Target, 6,7-dimethyl-8-ribityllumazine synthase from the Bacteroidota/Chlorobiota group: MFVRYNAKFTHQEELTMASPGTPEPLKTSTTGTKHITIIAARWHGTVVDALVQGALAVLSDHPHCTVSVLRCPGTFELPTLAEAVARKKVTNAIIALGCVVKGETPHFDFVAAPVAQSLNSISVHHCLPVIMGVLTTLTMEQALDRAGGNHGNKGADAAHAALEMITVLDTITMGDQR

Starting design, a 78-residue minibinder: SEEMSEEEEEEEKEKMVKILQELFEEVFEVLRNDGSEEELEEVFERHRKRFREEIPDPDEIVEILDDMERLILKFMNQ

Backbone model:
Amino acid sequence: MFVRYNAKFTHQEELTMASPGTPEPLKTSTTGTKHITIIAARWHGTVVDALVQGALAVLSDHPHCTVSVLRCPGTFELPTLAEAVARKKVTNAIIALGCVVKGETPHFDFVAAPVAQSLNSISVHHCLPVIMGVLTTLTMEQALDRAGGNHGNKGADAAHAALEMITVLDTITMGDQR
Amino acid sequence: SEEMSEEEEEEEKEKMVKILQELFEEVFEVLRNDGSEEELEEVFERHRKRFREEIPDPDEIVEILDDMERLILKFMNQ
């Protein structure tokens, strides 16, 4: 569920096209209900579920956001699921969550790069925020540290980024009614 | 002596990344053009063949491609 951020953000200002000496920072604003789709791998479920919970905790503070969660077998499947979701044109951002730990597959070194590139390609093609929250770590302990442990929660970070990008695009593109 | 040089390992990794990137782009093209399940199956079969021919020990990545194909076909039927 998504509503205007009355307690946190006061008002969207029109982005000035004049050339100010220092560009004014964009103010966060909302123009209605926004939908965020989380796509999350099932592989390494303890870690990825913690990433999902971190993202949901951030999004729960934004009552005008509604959230859907979709699962897929592993990190390799994230780009195709993201493309399928993006094509439906029913979401304002995608958060892609997964985890790959070294030694679990002989292909560890080249899982993240094609996935990241494909998620970026989807984002550009559809003009849609697609935030990658995929952990690629040497050990499971490192992954847990980044899924709510000593190094924060990458799922929460991805949700913050998704919200920021929704606001930026709402200021620029959604006002065009395209 | 060593099983494979660092240069040979890096070349194999680069080849795998390139094949995977091309697979994703071809899959996206089929989906974006409202392509048929048969067109999708042909993309996956072609790339499975590439892995079998160009990559040593291709069985694991071929199984991953099978899983990807099943996921997409399931999604297309919803």
């Amino acid at each position: 569920m998504f509503v205007r951020y009355n307690a946190k953000f006061t008002h969207q200002e029109e982005l000035t096209m004049a050339s100010p000496g220092t560009p004014e920072p964009l103010k966060t604003s909302t123009t209605g209900t926004k939908h965020i789709t989380i796509i999350a791998a099932r592989w390494h479920g303890t870690v990825v579920d913690a990433l999902v919970q971190g993202a949901l905790a951030v999004l729960s503070d934004h009552p005008h956001c509604t959230v859907s969660v979709l699962r897929c077998p592993g990190t390799f499947e994230l780009p195709t699921l993201a493309e399928a979701v993006a094509r439906k044109k029913v979401t304002n951002a995608i958060i892609a969550l997964g985890c790959v730990v070294k030694g679990e597959t002989p292909h560890f070194d080249f899982v993240a790069a094609p996935v990241a590139q494909s998620l970026n390609s989807i984002s550009v093609h559809h003009c849609l925020p697609v935030i990658m929250g995929v952990l690629t770590t040497l050990t499971m302990e490192q992954a847990l540290d980044r899924a709510g442990g000593n190094h924060g929660n990458k799922g929460a970070d991805a949700a913050h980024a998704a919200l920021e990008m929704i606001t930026v695009l709402d200021t620029i593109t959604m006002g065009d009614q395209r | 002596s060593e099983e494979m040089s660092e240069e040979e390992e890096e070349e194999e990794k680069e080849k795998m990344v390139k094949i995977l990137q091309e697979l994703f782009e071809e899959v996206f093209e089929v989906l974006r053009n409202d392509g048929s399940e048969e067109e999708l199956e042909e993309v996956f079969e072609r790339h499975r063949k590439r892995f079998r021919e160009e990559i040593p020990d291709p069985d694991e990545i071929v199984e991953i491609l099978d899983d990807m194909e099943r996921l997409i076909l399931k999604f297309m039927n919803q």

The site lay mainly on two target helices. One carried Phe76, Glu77, Pro79, Thr80, Leu81 and Ala84, with charged Glu83 and Arg87 toward its far end. The other ran from Phe108 through Phe110 and Pro114 to His125, and was preceded by a loop bearing His107. The binder laid its first and third helices across this surface.

All structures and binding outcomes described here were predicted by computation, not measured. Each mutant was made from, and compared with, the best design so far, called the template.

## Mutant 1: K13R

K13R left predicted affinity essentially unchanged. In the binder's first helix, Lys13 had packed against target Asp109 and Phe110, forming a salt bridge with the aspartate. Arginine kept only the Phe110 contact, suggesting that the bridge mattered little. The edit was not kept.

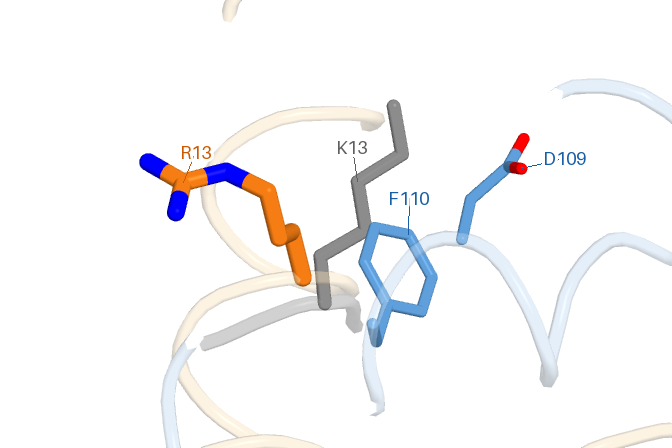
K13R beside target Asp109 and Phe110, with the old side chain gray, the new one orange and target residues blue. The close-ups each come from a single predicted structure, whose polar contacts are dashed; a bond that most other predictions lack is treated as absent in the text.

## Mutant 2: R32L, D67N, L71Y

With R32L, D67N and L71Y, the binder was predicted to bind far more weakly. Its Arg32 had formed a salt bridge with target Glu83 and leaned on His125. On its third helix, Leu71 had rested against target Glu77, which Asp67 only grazed. Leucine cannot form a salt bridge, but the mutant had no reliable pose, and no single edit could be blamed.

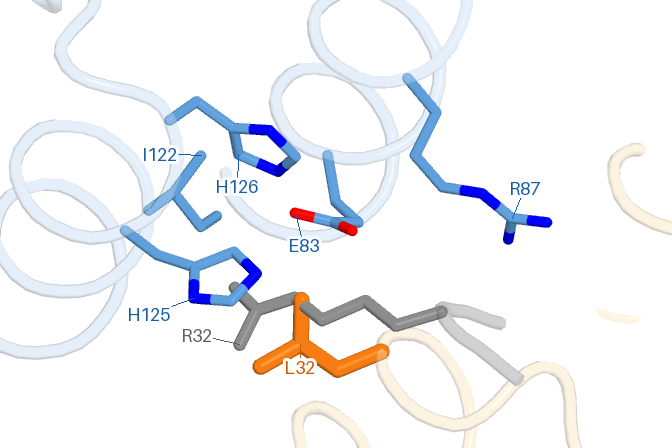
R32L with target Glu83, Arg87 and His125.

## Mutant 3: F24L, F75M

Predicted affinity fell with F24L and F75M. Binder Phe24 had spanned both target helices, touching Pro79, Thr80, Pro114 and Ser118, while binder Phe75 covered Leu81, Ala84 and Lys88. Losing either ring might have loosened the packing, though the mutant could not be placed with confidence.

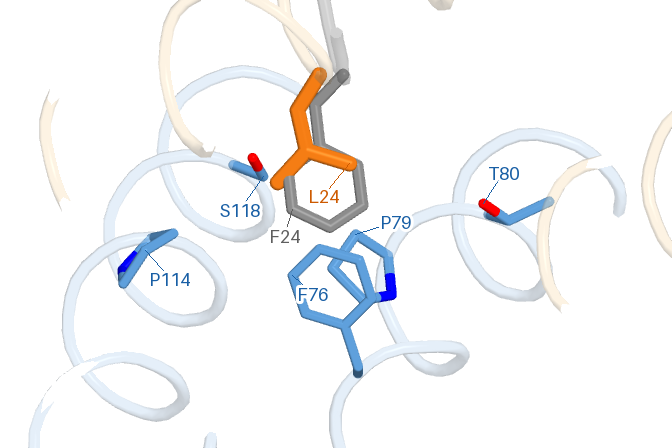
F24L among target Pro79, Thr80, Pro114 and Ser118.

## Mutant 4: E25Q, R32L

The pairing of E25Q with R32L was predicted to bind much more weakly, and its pose was uncertain. Binder Glu25 had made no consistent contact with the target. Suspicion therefore fell on the loss of Arg32 and its bridge to target Glu83, although that edit was not isolated.

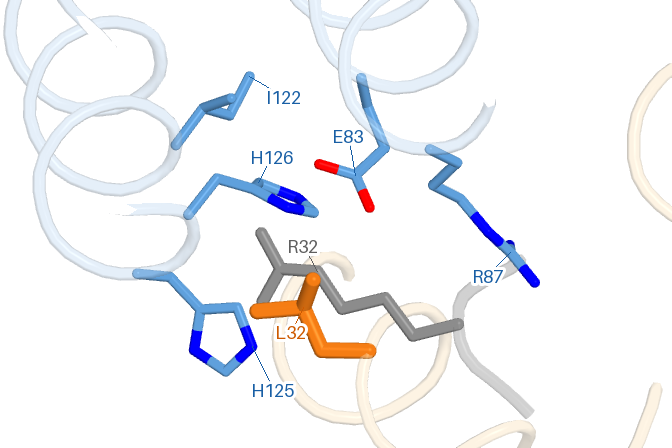
R32L near target Glu83, Ile122 and His125.

## Mutant 5: R32K, E60I

R32K and E60I together lowered predicted affinity sharply. Lysine preserved the charge of binder Arg32 but not its flat guanidinium group. Isoleucine could not supply the hydrogen bond that binder Glu60, in the third helix, had made to target Thr105. With no dependable pose, either loss remained a possible cause.

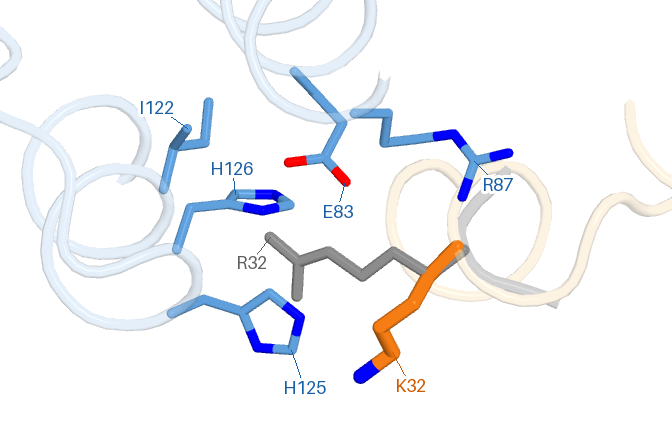
R32K, laid onto the earlier design's pose, with target Glu83 and His125.

## Mutant 6: F24N

F24N alone gave a binder predicted to bind more weakly. No trustworthy pose emerged, but a small polar amide was probably a poor substitute for the ring between target Pro79 and Pro114. Like mutant 3, this pointed to a need for nonpolar bulk there.

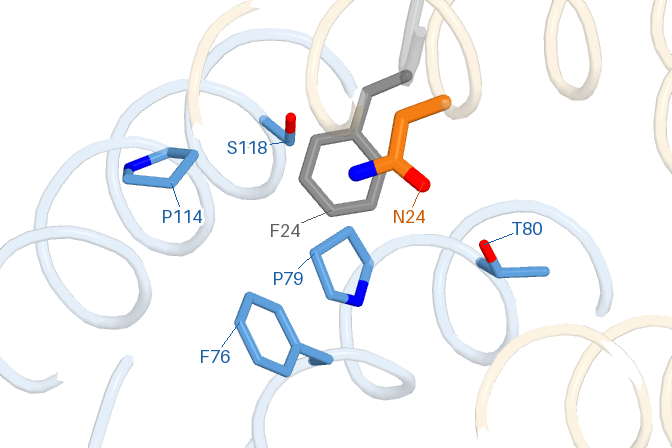
F24N between target Pro79 and Pro114.

## Mutant 7: L31M

Predicted affinity rose with L31M. Binder Leu31, late in the first helix, had offered only a backbone hydrogen bond to target Arg87. Methionine retained it and also packed against Glu83 and Ala84, apparently because its longer, flexible chain reached surface that leucine missed. This mutant became the template.

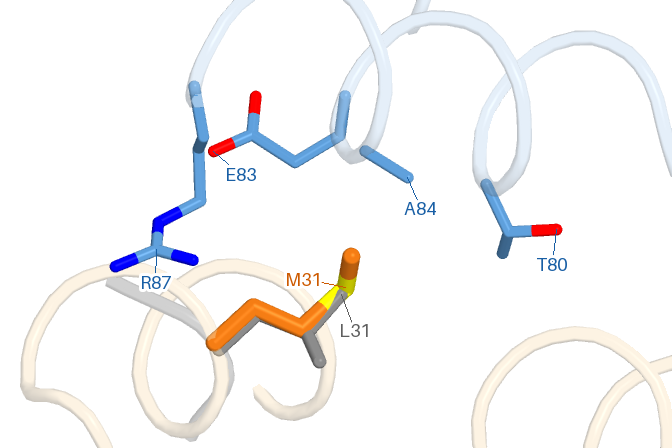
L31M against target Glu83, Ala84 and Arg87.

## Mutant 8: K13E, M16H, M31I

Combining K13E, M16H and M31I brought a steep fall in predicted affinity. Binder Glu13 still touched target Phe110, and His16 added a hydrogen bond to target His107 while keeping methionine's packing. Ile31, however, scarcely reached the target, and the binder's Phe24 and Phe28 lost contact with Thr80. The shorter, branched isoleucine was a plausible cause, but so was placing a negative charge near target Asp109.

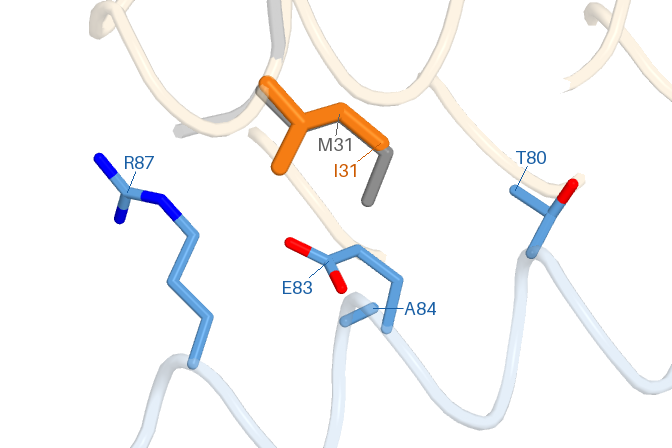
M31I with target Thr80, Glu83, Ala84 and Arg87.

## Mutant 9: Q21N, F75L

The mutant carrying Q21N and F75L was predicted to bind more tightly. Binder Asn21 preserved glutamine's hydrogen bond to target Gln117 and added packing on Pro114. Leu75 covered target Leu81 and Ala84 as phenylalanine had, so a ring seemed unnecessary there. These small differences did not reveal which edit helped, and both entered the template.

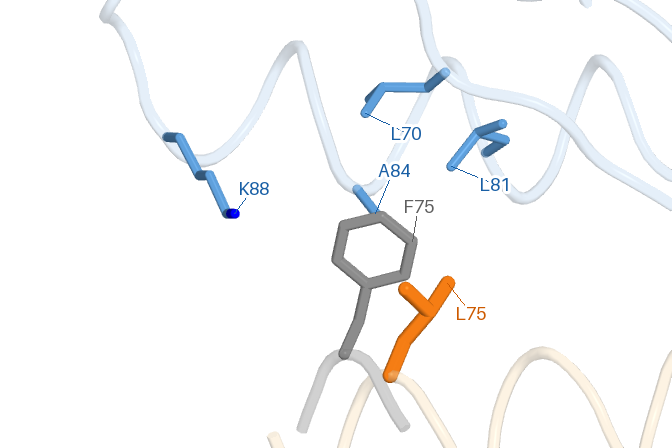
F75L beside target Leu81, Ala84 and Lys88.

## Mutant 10: R32Q

R32Q reduced predicted affinity. Glutamine still packed on target Glu83 and His125, but a neutral hydrogen bond to Glu83 replaced the salt bridge, and binder Met31 lost touch with Ala84. This single edit suggested that polarity alone could not replace arginine's charge and reach.

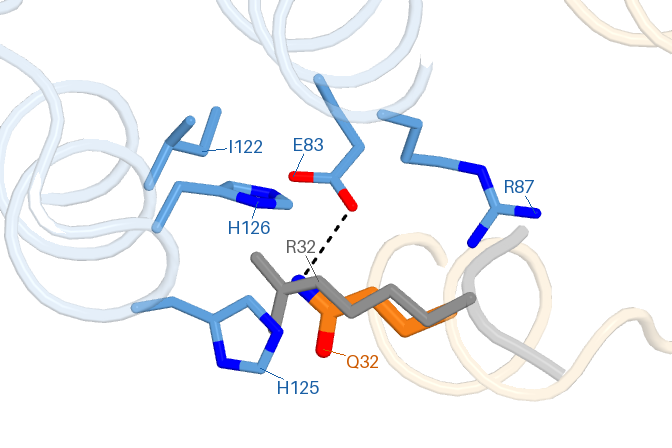
R32Q facing target Glu83 and His125.

## Mutant 11: L71F

With L71F, the binder was predicted to bind far more tightly. Its Leu71 had touched only target Glu77, whereas phenylalanine also reached Cys72, Pro73 and Leu81. The broad ring probably covered a largely nonpolar patch that leucine had left open. Among other shifts, binder Lys13 regained its bridge to target Asp109. The edit joined the template.

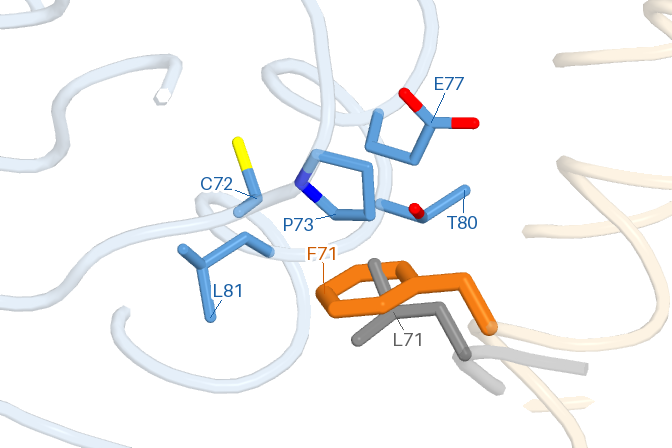
L71F among target Cys72, Pro73, Glu77 and Leu81.

## Mutant 12: R32T

A large drop in predicted affinity followed R32T. Threonine hydrogen-bonded to target Glu83 but lost arginine's salt bridge and its packing on Glu83 and His125. Binder Lys13 and Phe24 also shed contacts. Both short and neutral, threonine apparently gave up more than glutamine had.

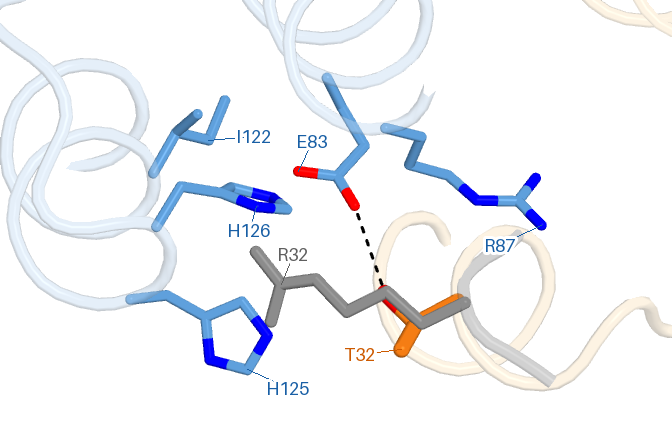
R32T near target Glu83 and His125.

## Mutant 13: M31K

M31K was predicted to make binding much weaker. Lysine kept the backbone hydrogen bond to target Arg87, but packed on Thr80 instead of Glu83 and Ala84. Length alone was evidently insufficient: a charged tip probably suited this spot near Arg87 less well than methionine's nonpolar end.

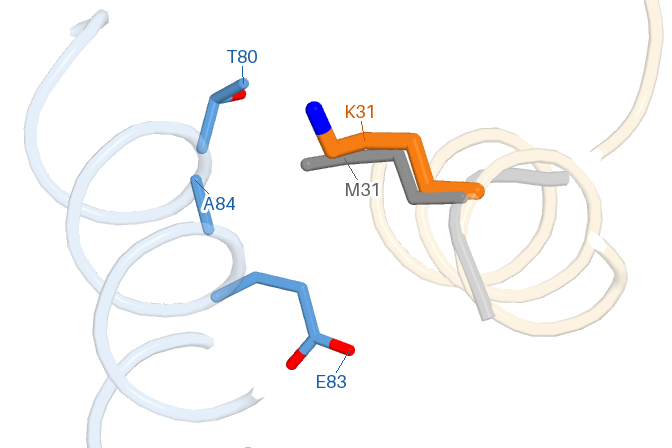
M31K with target Thr80, Glu83 and Ala84.

## Mutant 14: F28I

Predicted affinity held about level with F28I. Isoleucine retained the ring's contacts with target Glu83 and Ile122 but gave up Pro79, Thr80 and Ser118. New contacts may have compensated, including binder Phe24 with target Val115 and a hydrogen bond from Arg32 to target His125. The template kept Phe28.

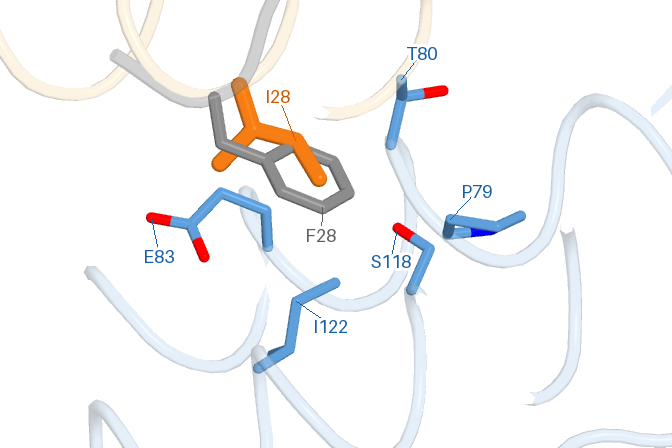
F28I among target Pro79, Thr80, Glu83, Ser118 and Ile122.

## Mutant 15: F71G, I72R

F71G with I72R was predicted to bind far more weakly. Glycine abandoned the whole patch that binder Phe71 had covered, and may also have destabilized the third helix. Binder Arg72 still packed on target Thr80, as isoleucine had. The missing ring was the likelier cause, though the edits were not separated.

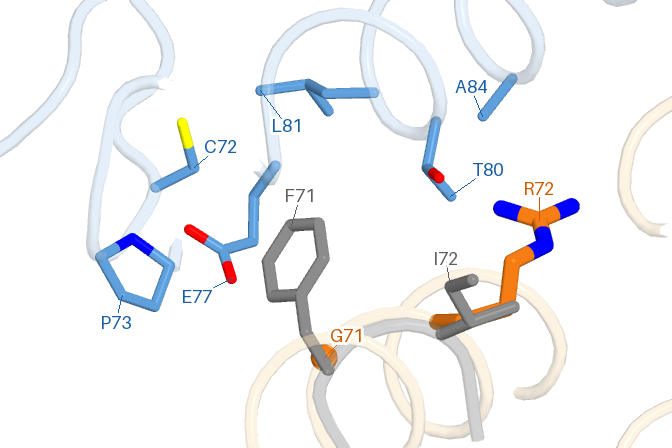
F71G and I72R with target Cys72, Pro73, Glu77, Thr80 and Leu81.

## Mutant 16: E9Y

E9Y made no appreciable difference to predicted affinity. Binder Glu9 had lacked a stable target contact, whereas tyrosine packed against target Asp109 and hydrogen-bonded to it. Binder Lys13 meanwhile lost its bridge to that aspartate, so one interaction may simply have replaced another. The edit was set aside.

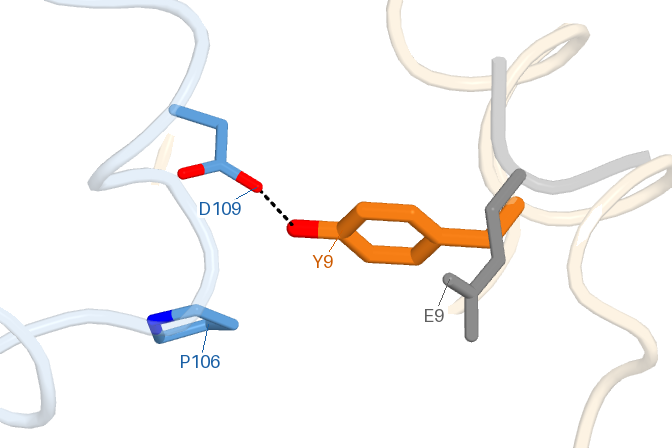
E9Y beside target Pro106 and Asp109.

## Mutant 17: M16V, I64M, I72V

Together, M16V, I64M and I72V raised predicted affinity. Binder Val16 kept target Phe110 but released His107, and Val72 stayed on Thr80. Where binder Ile64 had touched only target Phe76, methionine also reached Phe108 and Val111. The binder's Phe24 and Leu65 closed on Phe76 too, while Lys13 lost Asp109. Fuller nonpolar packing plausibly explained the gain, but no edit could be credited alone. All three were retained.

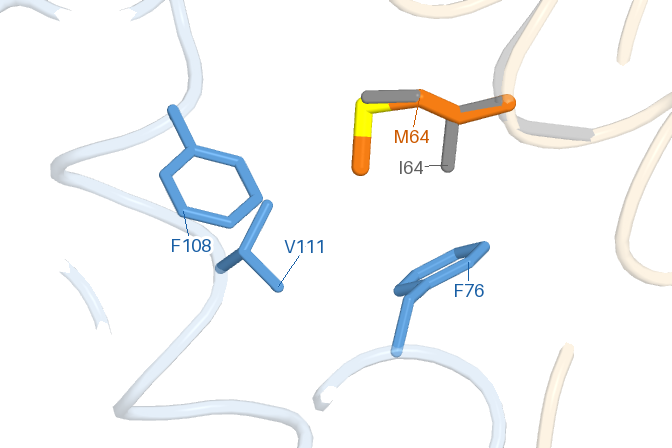
I64M with target Phe76, Phe108 and Val111, the old binder laid onto the new pose.

## The resulting design

Mutant 17 was the best design overall: SEEMSEEEEEEEKEKVVKILNELFEEVFEVMRNDGSEEELEEVFERHRKRFREEIPDPDEIVEMLDDMERFVLKLMNQ

It carried M16V, Q21N, L31M, I64M, L71F, I72V and F75L. Its modelled interface was confident, and it was predicted to bind far more tightly than the starting design.

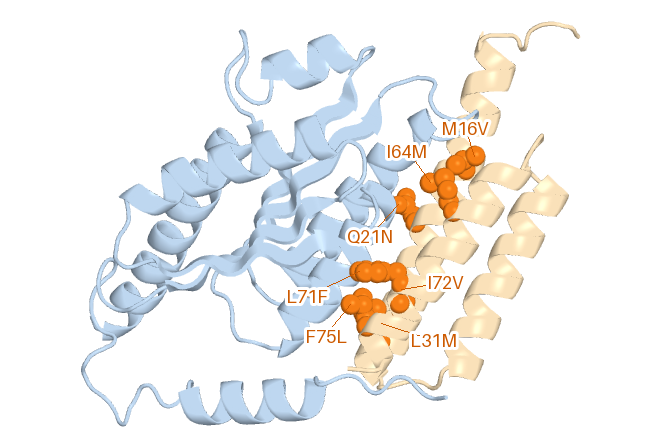
The final complex, with the target pale blue, the binder pale orange and side chains that differ from the start as orange spheres.

The predictions favored a broad nonpolar face with a charged anchor at one end. On the binder, that meant phenylalanine at 24 between target Pro79 and Pro114, phenylalanine at 71 over Pro73 and Leu81, and flexible methionine at 31 against Glu83 and Ala84. Binder Leu20, Met64, Leu65 and Met68 surrounded target Phe76, and Arg32 supplied the anchor by pairing with Glu83.

Smaller nonpolar side chains were tolerated at binder position 28 and, alongside other edits, at 16, 72 and 75. Contacts with target Asp109 appeared dispensable. The predictions argued against replacing Arg32, especially with a short neutral residue, against a small polar residue at 24, and against lysine at 31 or loss of the ring at 71.